# Side-chain requirements of an antibody Fv against a DUF3006 family protein

A surface that mixes exposed aromatic rings, charges of both signs and open backbone groups poses a chemical problem: a binder must cover the nonpolar parts while replacing the water it strips from the polar ones. The target here, a DUF3006 family protein from Paenibacillaceae, presents such a surface to an antibody Fv. All structures and changes in binding are computed predictions, not laboratory measurements.

Target sequence: MERGIIDRFEGEWVVIETEGTTRNILKSFLPEECKVGDAIIIENGAIRVDAHETAKRKTEAKQLMDELFE

Starting Fv: VH: EVQLVQSGAEVKKPGSSVKVSCKASGGTFSNDVISWVRQAPGQGLEWMGGIFIKVGYTNYAQKFQGRVTITADESTSTAYMELSSLRSEDTAVYYCARSLVDDYEYFDSWGQGTLVTVSS VL: NFMLTQPHSVSESPGKTVTISCTRSSGFISGVYVYWYQQRPGSAPTTVIYRNDQRMSGVPDRFSGSIDSSSNSASLTISGLKTEDEADYYCQSVDQIDTPHVFGGGTKLTVL

Numbering is sequential along each chain, not by an antibody scheme. Fv residues are labelled heavy or light, and all others belong to the target. Each mutant is built on, and compared with, the best design so far, called the baseline.

## The heavy-chain loops CDR-H3 and CDR-H2

With heavy p.Asp102Met, predicted affinity increases. The original aspartate in CDR-H3 lies against target Ile42 and Gly45 and hydrogen-bonds to the Gly45 backbone. Methionine gives up that bond, keeps the packing and a bond from its own backbone to Arg23, and also reaches Phe29 and Ile47. A flexible nonpolar side chain probably suits this hydrophobic patch better than a carboxylate, which is costly to bury. Light Arg51 stops packing against Arg23 and light Thr99 loses its bond to Asn24, but the mutant becomes the baseline.

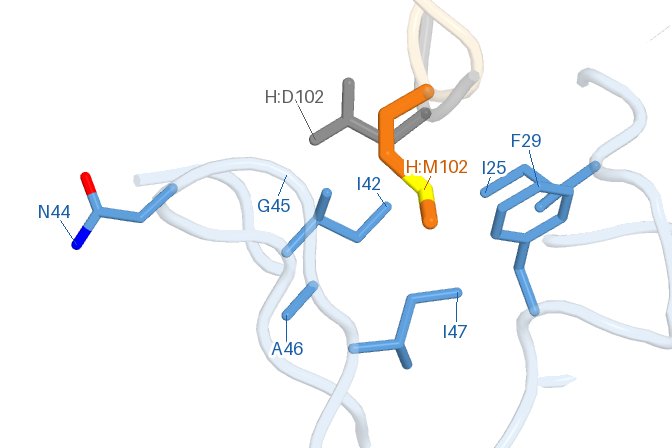
Heavy p.Asp102Met, with the old side chain in gray, the new one in orange, and target residues including Phe29, Ile42, Gly45 and Ile47 in blue. The close-ups each come from a single predicted structure, whose polar contacts are dashed; the text follows the consensus of the predictions, so the two can differ.

Heavy p.Glu105His, in the same loop, causes a large predicted loss. Glutamate rests against target Arg23 and hydrogen-bonds to the backbone of Asn24. Histidine retains both contacts and adds packing with Asn24, so the contacts alone do not explain the result. Removing a negative charge beside Arg23 is a plausible cause.

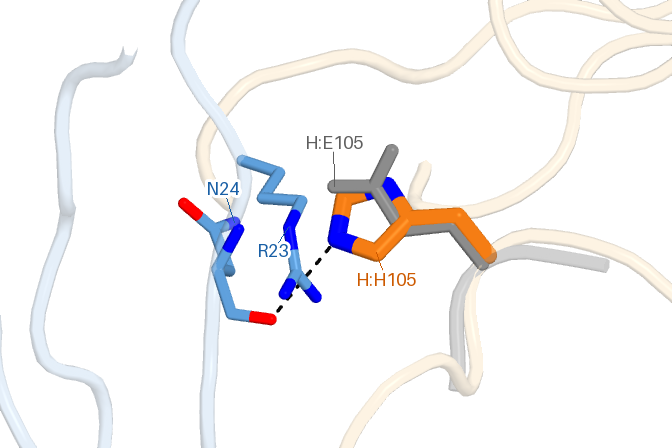
Heavy p.Glu105His beside target Arg23 and Asn24.

The heavy p.Glu105Arg mutant is a far poorer predicted binder. It cannot be placed reliably on the target, so what becomes of the glutamate's contacts is unknown. Reversing the charge next to Arg23 could introduce repulsion.

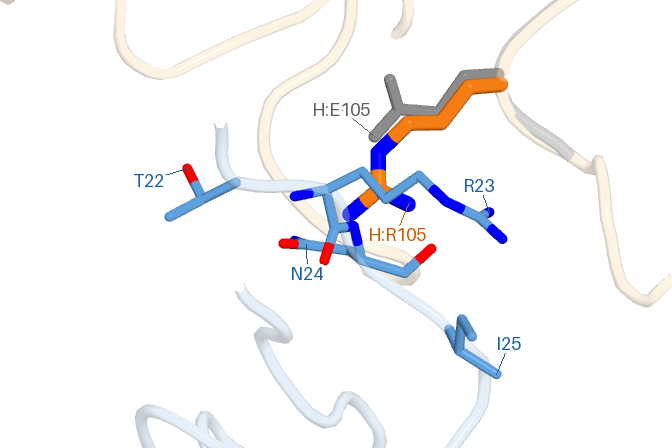
Heavy p.Glu105Arg, laid onto the baseline's pose, with target Thr22, Arg23, Asn24 and Ile25.

In CDR-H2, heavy p.Tyr57Arg is predicted to destabilize the complex greatly. Tyrosine lies against target Glu12, Trp13 and Leu26, whereas the mutant's modelled position is too uncertain to assign contacts. Arginine may be a poor substitute for a ring on this partly nonpolar surface, even with a glutamate nearby.

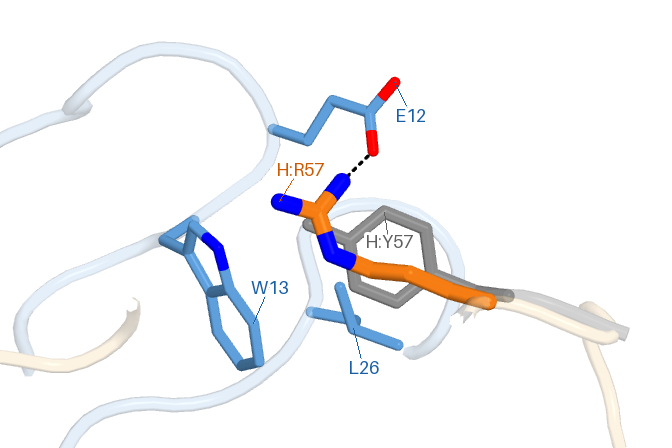
Heavy p.Tyr57Arg with target Glu12, Trp13 and Leu26.

## The light-chain loops CDR-L1 and CDR-L2

Light p.Val32Asn gives a predicted gain. This CDR-L1 valine only grazes target Thr21 and Thr22, while the asparagine residue makes a backbone hydrogen bond to Thr21. Further bonds appear from the light Gly31 backbone to Thr21, from light Tyr33 to Glu19, and from light Thr99 to Asn24. The edit seems to help the loop settle along the target strand, and it is carried forward.

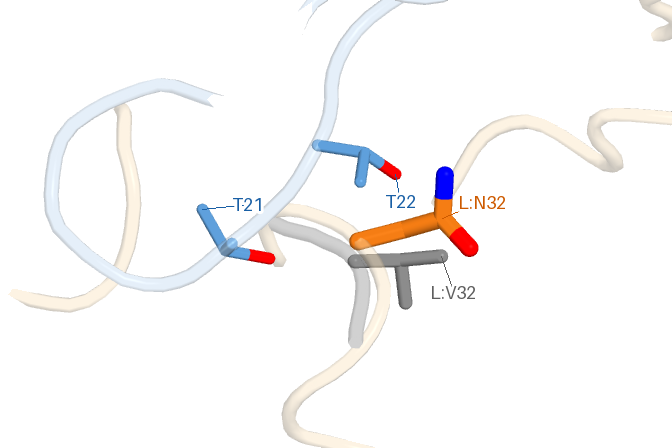
Light p.Val32Asn beside target Thr21 and Thr22.

With light p.Gly31Tyr, predicted affinity decreases. Glycine uses its backbone to bond with target Thr21 and Thr22, pairing directly with the backbone of the latter. Tyrosine keeps a bond to Thr22 but loses that pairing and the link to Thr21. The bonds from light Asn32 to Thr21 and light Tyr33 to Glu19 also disappear, suggesting that the ring shifts the loop. New packing of heavy Met102 against Ile25 does not compensate.

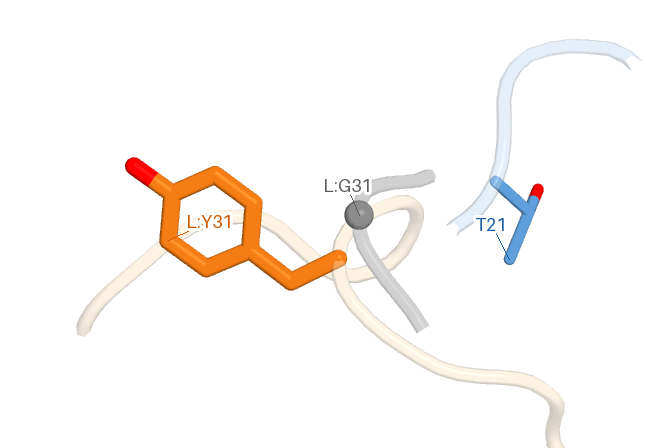
Light p.Gly31Tyr next to target Thr21.

Light p.Arg51Trp, in CDR-L2, is expected to hurt binding severely. Arginine forms a salt bridge with target Glu2, although it also sits near the positive Arg23. Tryptophan touches Glu2 but cannot pair with its charge. Heavy Met102 gains contact with Ile25, while light Gly31 and light Asn32 lose their bonds to Thr21 and light Tyr33 its bond to Glu19. Both the missing salt bridge and a disturbed CDR-L1 probably contribute.

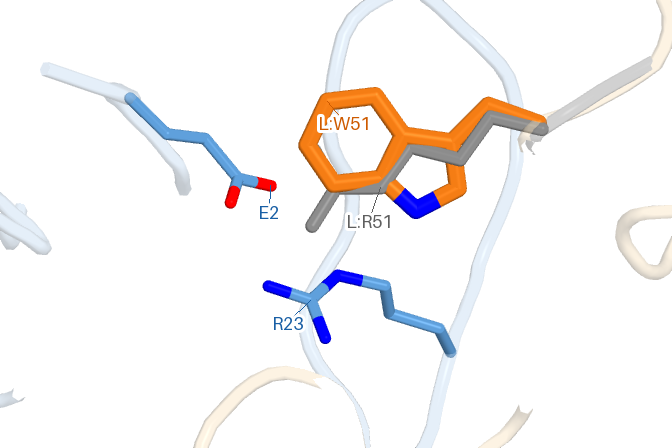
Light p.Arg51Trp with target Glu2 and Arg23.

Light p.Asn32Asp yields a poorer predicted binder. The backbone bond to target Thr21 survives, but bonds are lost from light Tyr33 to Glu19, light Gln96 to Arg8 and light Thr99 to Asn24, while light Gln96 gains a bond to Asn24. Aspartate has nearly the shape of asparagine, so its charge or its lack of an amide donor is the likely cause.

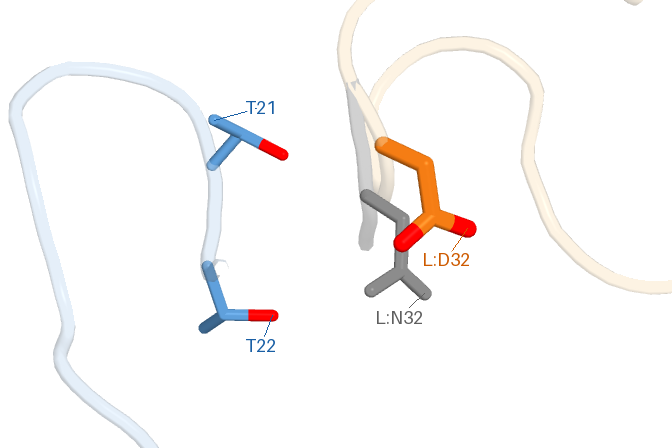
Light p.Asn32Asp beside target Thr21 and Thr22.

## The surface around target Trp13 and Asn24

Heavy p.Tyr57Ser brings a large predicted loss. In the current baseline, tyrosine hydrogen-bonds to target Trp13 as well as covering Glu12, Trp13 and Leu26. Serine offers only a hydrogen bond to Glu12. A hydroxyl group is apparently insufficient without the reach and surface of the ring.

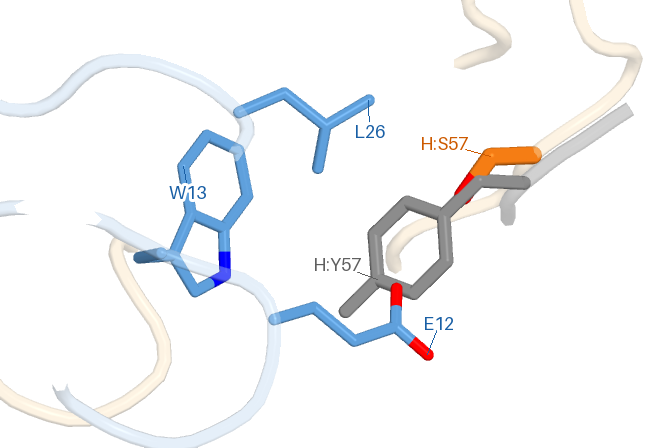
Heavy p.Tyr57Ser with target Glu12, Trp13 and Leu26.

For heavy p.Glu105Gln, predicted affinity decreases sharply. Glutamine keeps the bond to the target Asn24 backbone and replaces packing against Arg23 with a hydrogen bond, while light Thr99 loses its bond to Asn24. This edit preserves size and removes charge. Together with the histidine and arginine mutants, it points to a need for negative charge here, although the modelled glutamate forms no direct salt bridge.

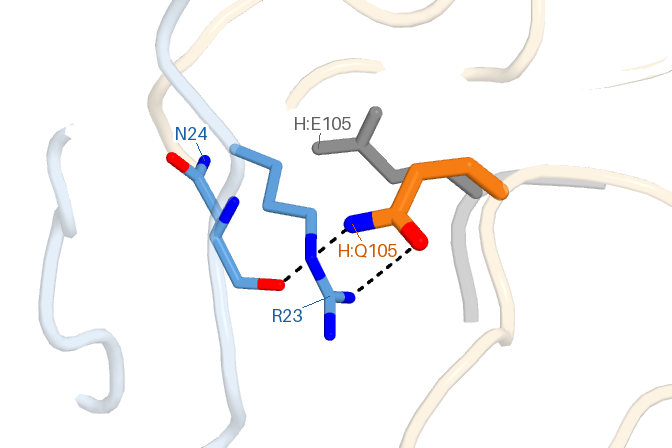
Heavy p.Glu105Gln beside target Arg23 and Asn24.

In CDR-L3, light p.Thr99Met is predicted to stabilize the complex. Both side chains lie against target Trp13 and Asn24, and methionine forfeits threonine's hydrogen bond to the latter. Asn24 instead gains bonds from heavy Glu105 and light Gln96, and heavy Met102 reaches Ile25. Methionine may fit the tryptophan surface better while neighbouring residues satisfy the asparagine. The edit joins the baseline.

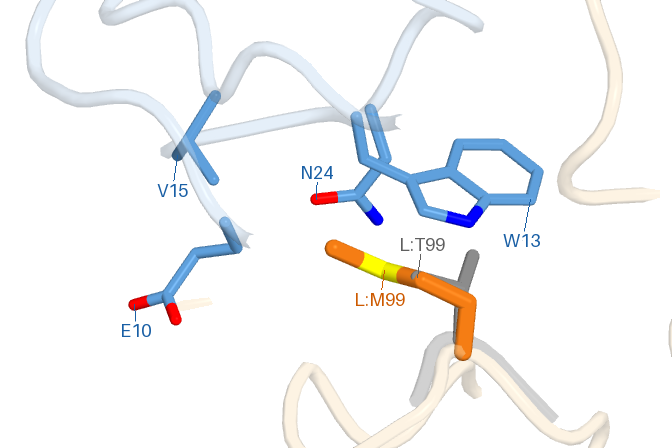
Light p.Thr99Met among target Glu10, Trp13, Val15 and Asn24.

## The target strands and the loops that flank them

Light p.Tyr33Pro results in a predicted loss. Tyrosine spans target Thr18, Thr21 and Arg23 and hydrogen-bonds to Glu19, whereas proline contacts only Thr21. The backbones of light Ser30, light Gly31 and light Asn32 all lose their bonds to Thr21. Besides removing the aromatic ring, proline probably constrains CDR-L1 to a less suitable shape.

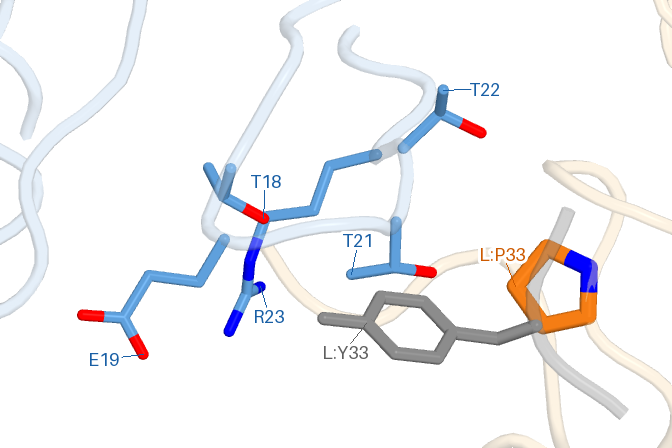
Light p.Tyr33Pro with target Thr18, Glu19, Thr21, Thr22 and Arg23.

The light p.Gln96Thr mutant is a poorer predicted binder. From CDR-L3, glutamine hydrogen-bonds to target Arg8, Thr22 and Asn24 and rests against Val15 and Asn24. Threonine makes only glancing contact with Arg8, Glu10 and Asn24. Though also polar, it appears too short to bridge these residues.

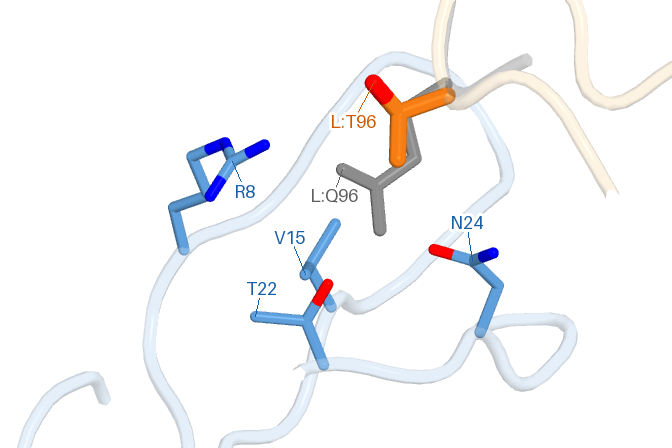
Light p.Gln96Thr among target Arg8, Val15, Thr22 and Asn24.

Heavy p.Tyr57Lys is expected to hurt binding. Lysine keeps tyrosine's packing with target Glu12 and Leu26 and adds a salt bridge to Glu12, but no longer engages Trp13. The retained contacts may explain why the predicted loss is milder than with serine. Positive charge alone cannot, since arginine fares very poorly here.

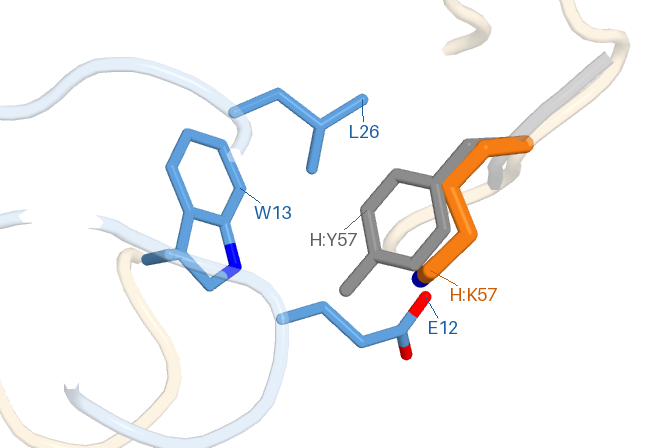
Heavy p.Tyr57Lys with target Glu12, Trp13 and Leu26.

With light p.Arg51Tyr, predicted affinity decreases. Like arginine in the current baseline, tyrosine lies against target Arg23, and it removes the close approach of positive charges. However, the salt bridge to Glu2 is lost, as is the bond from light Tyr33 to Glu19. Both aromatic replacements suggest that pairing with Glu2 outweighs any repulsion from Arg23.

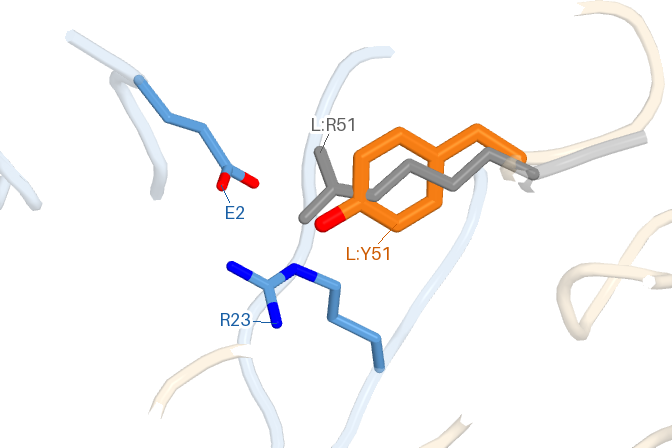
Light p.Arg51Tyr with target Glu2 and Arg23.

Light p.Gly31Arg leaves predicted affinity about the same. Arginine preserves glycine's backbone pairing with target Thr22 and adds a bond to the Gly20 backbone, but loses the bond to Thr21 and approaches the positive Arg8. Light Asn32 also loses its bond to Thr21, and light Tyr33 trades its Glu19 bond for packing against Thr22. The position evidently can hold a large residue, and the backbone pairing, which tyrosine loses, may be what matters. The baseline keeps glycine.

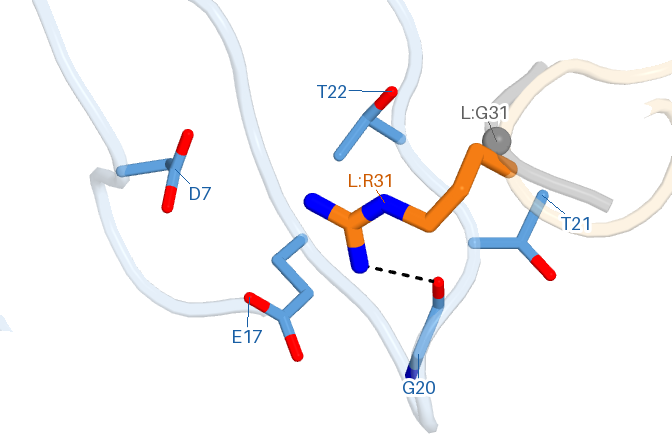
Light p.Gly31Arg with target Asp7, Glu17, Gly20, Thr21 and Thr22.

## The nonpolar patch around target Phe29

Heavy p.Phe52Gln is predicted to destabilize the complex severely. This CDR-H2 phenylalanine sits against target Trp13, Leu26 and Phe29. No dependable binding geometry emerges for the mutant, so its contacts are unknown. A polar amide presumably cannot replace the ring within this hydrophobic cluster.

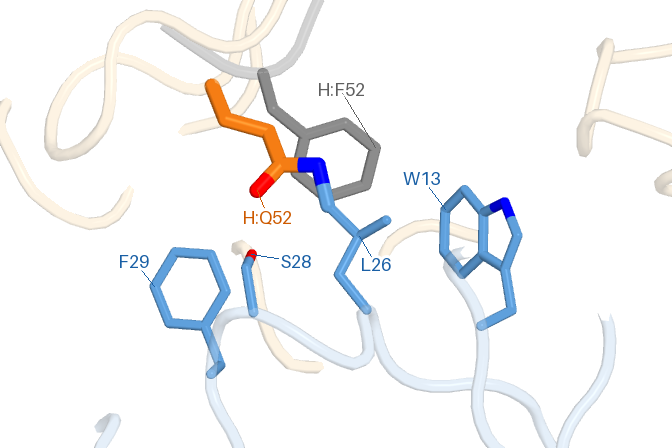
Heavy p.Phe52Gln among target Trp13, Leu26, Ser28 and Phe29.

Heavy p.Val101Met, in CDR-H3, is predicted to be roughly neutral. Valine and methionine both touch target Phe29, and the longer side chain finds no new partner, while heavy Met102 loses contact with Ile25. Extra nonpolar length seems to offer little here, and valine stays.

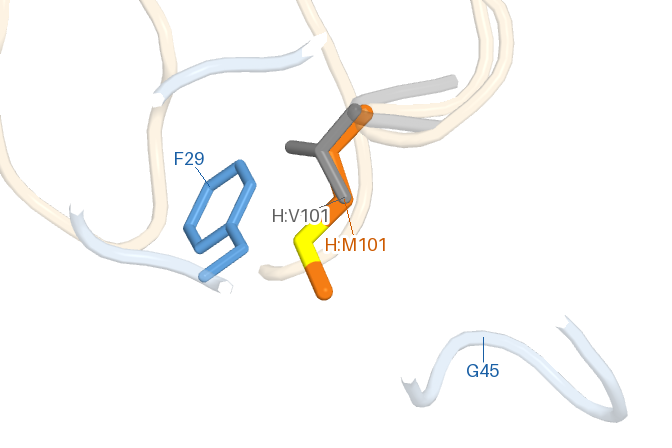
Heavy p.Val101Met beside target Phe29 and Gly45.

## The interface as a whole

The best design overall carries heavy p.Asp102Met and light p.Val32Asn/p.Thr99Met. It is a far better predicted binder than the starting Fv, and its interface is modelled with moderate confidence.

Final Fv: VH: EVQLVQSGAEVKKPGSSVKVSCKASGGTFSNDVISWVRQAPGQGLEWMGGIFIKVGYTNYAQKFQGRVTITADESTSTAYMELSSLRSEDTAVYYCARSLVMDYEYFDSWGQGTLVTVSS VL: NFMLTQPHSVSESPGKTVTISCTRSSGFISGNYVYWYQQRPGSAPTTVIYRNDQRMSGVPDRFSGSIDSSSNSASLTISGLKTEDEADYYCQSVDQIDMPHVFGGGTKLTVL

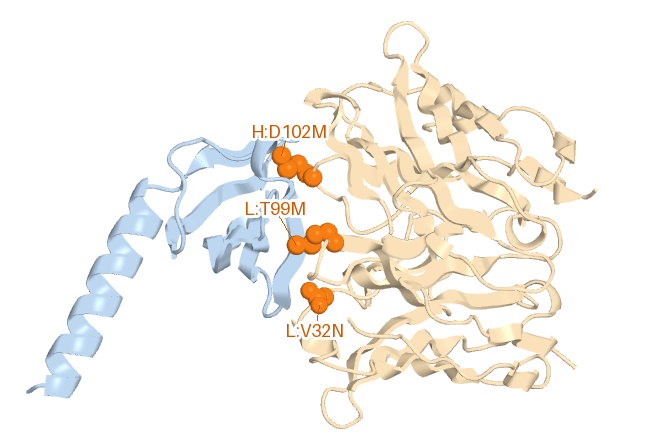
The final complex, with the target in pale blue, the Fv in pale orange, and the side chains that differ from the start as orange spheres.

On the nonpolar parts of this target, the predictions favor aromatic rings at heavy Phe52 and heavy Tyr57, which together cover Trp13, Leu26 and Phe29. They also favor flexible hydrophobic side chains, with heavy Met102 reaching toward Ile42 and Ile47 and light Met99 lying against Trp13. Heavy position 101 accepts valine or methionine.

On the polar parts, they favor a negative charge at heavy Glu105 beside Arg23, a positive charge at light Arg51 opposite Glu2, and a long amide at light Gln96. Heavy Asp103 forms a modelled salt bridge with Arg23, but no mutant tests it. CDR-L1 fares best with its backbone bonded along Thr21 and Thr22, with glycine or arginine at light position 31, a neutral amide at light Asn32 and a ring at light Tyr33.

The predictions argue against replacing the CDR-H2 rings with polar or charged side chains, removing the charge of heavy Glu105 or light Arg51, shortening light Gln96, placing an acid at light position 32, and introducing residues that pull CDR-L1 away from the target strand.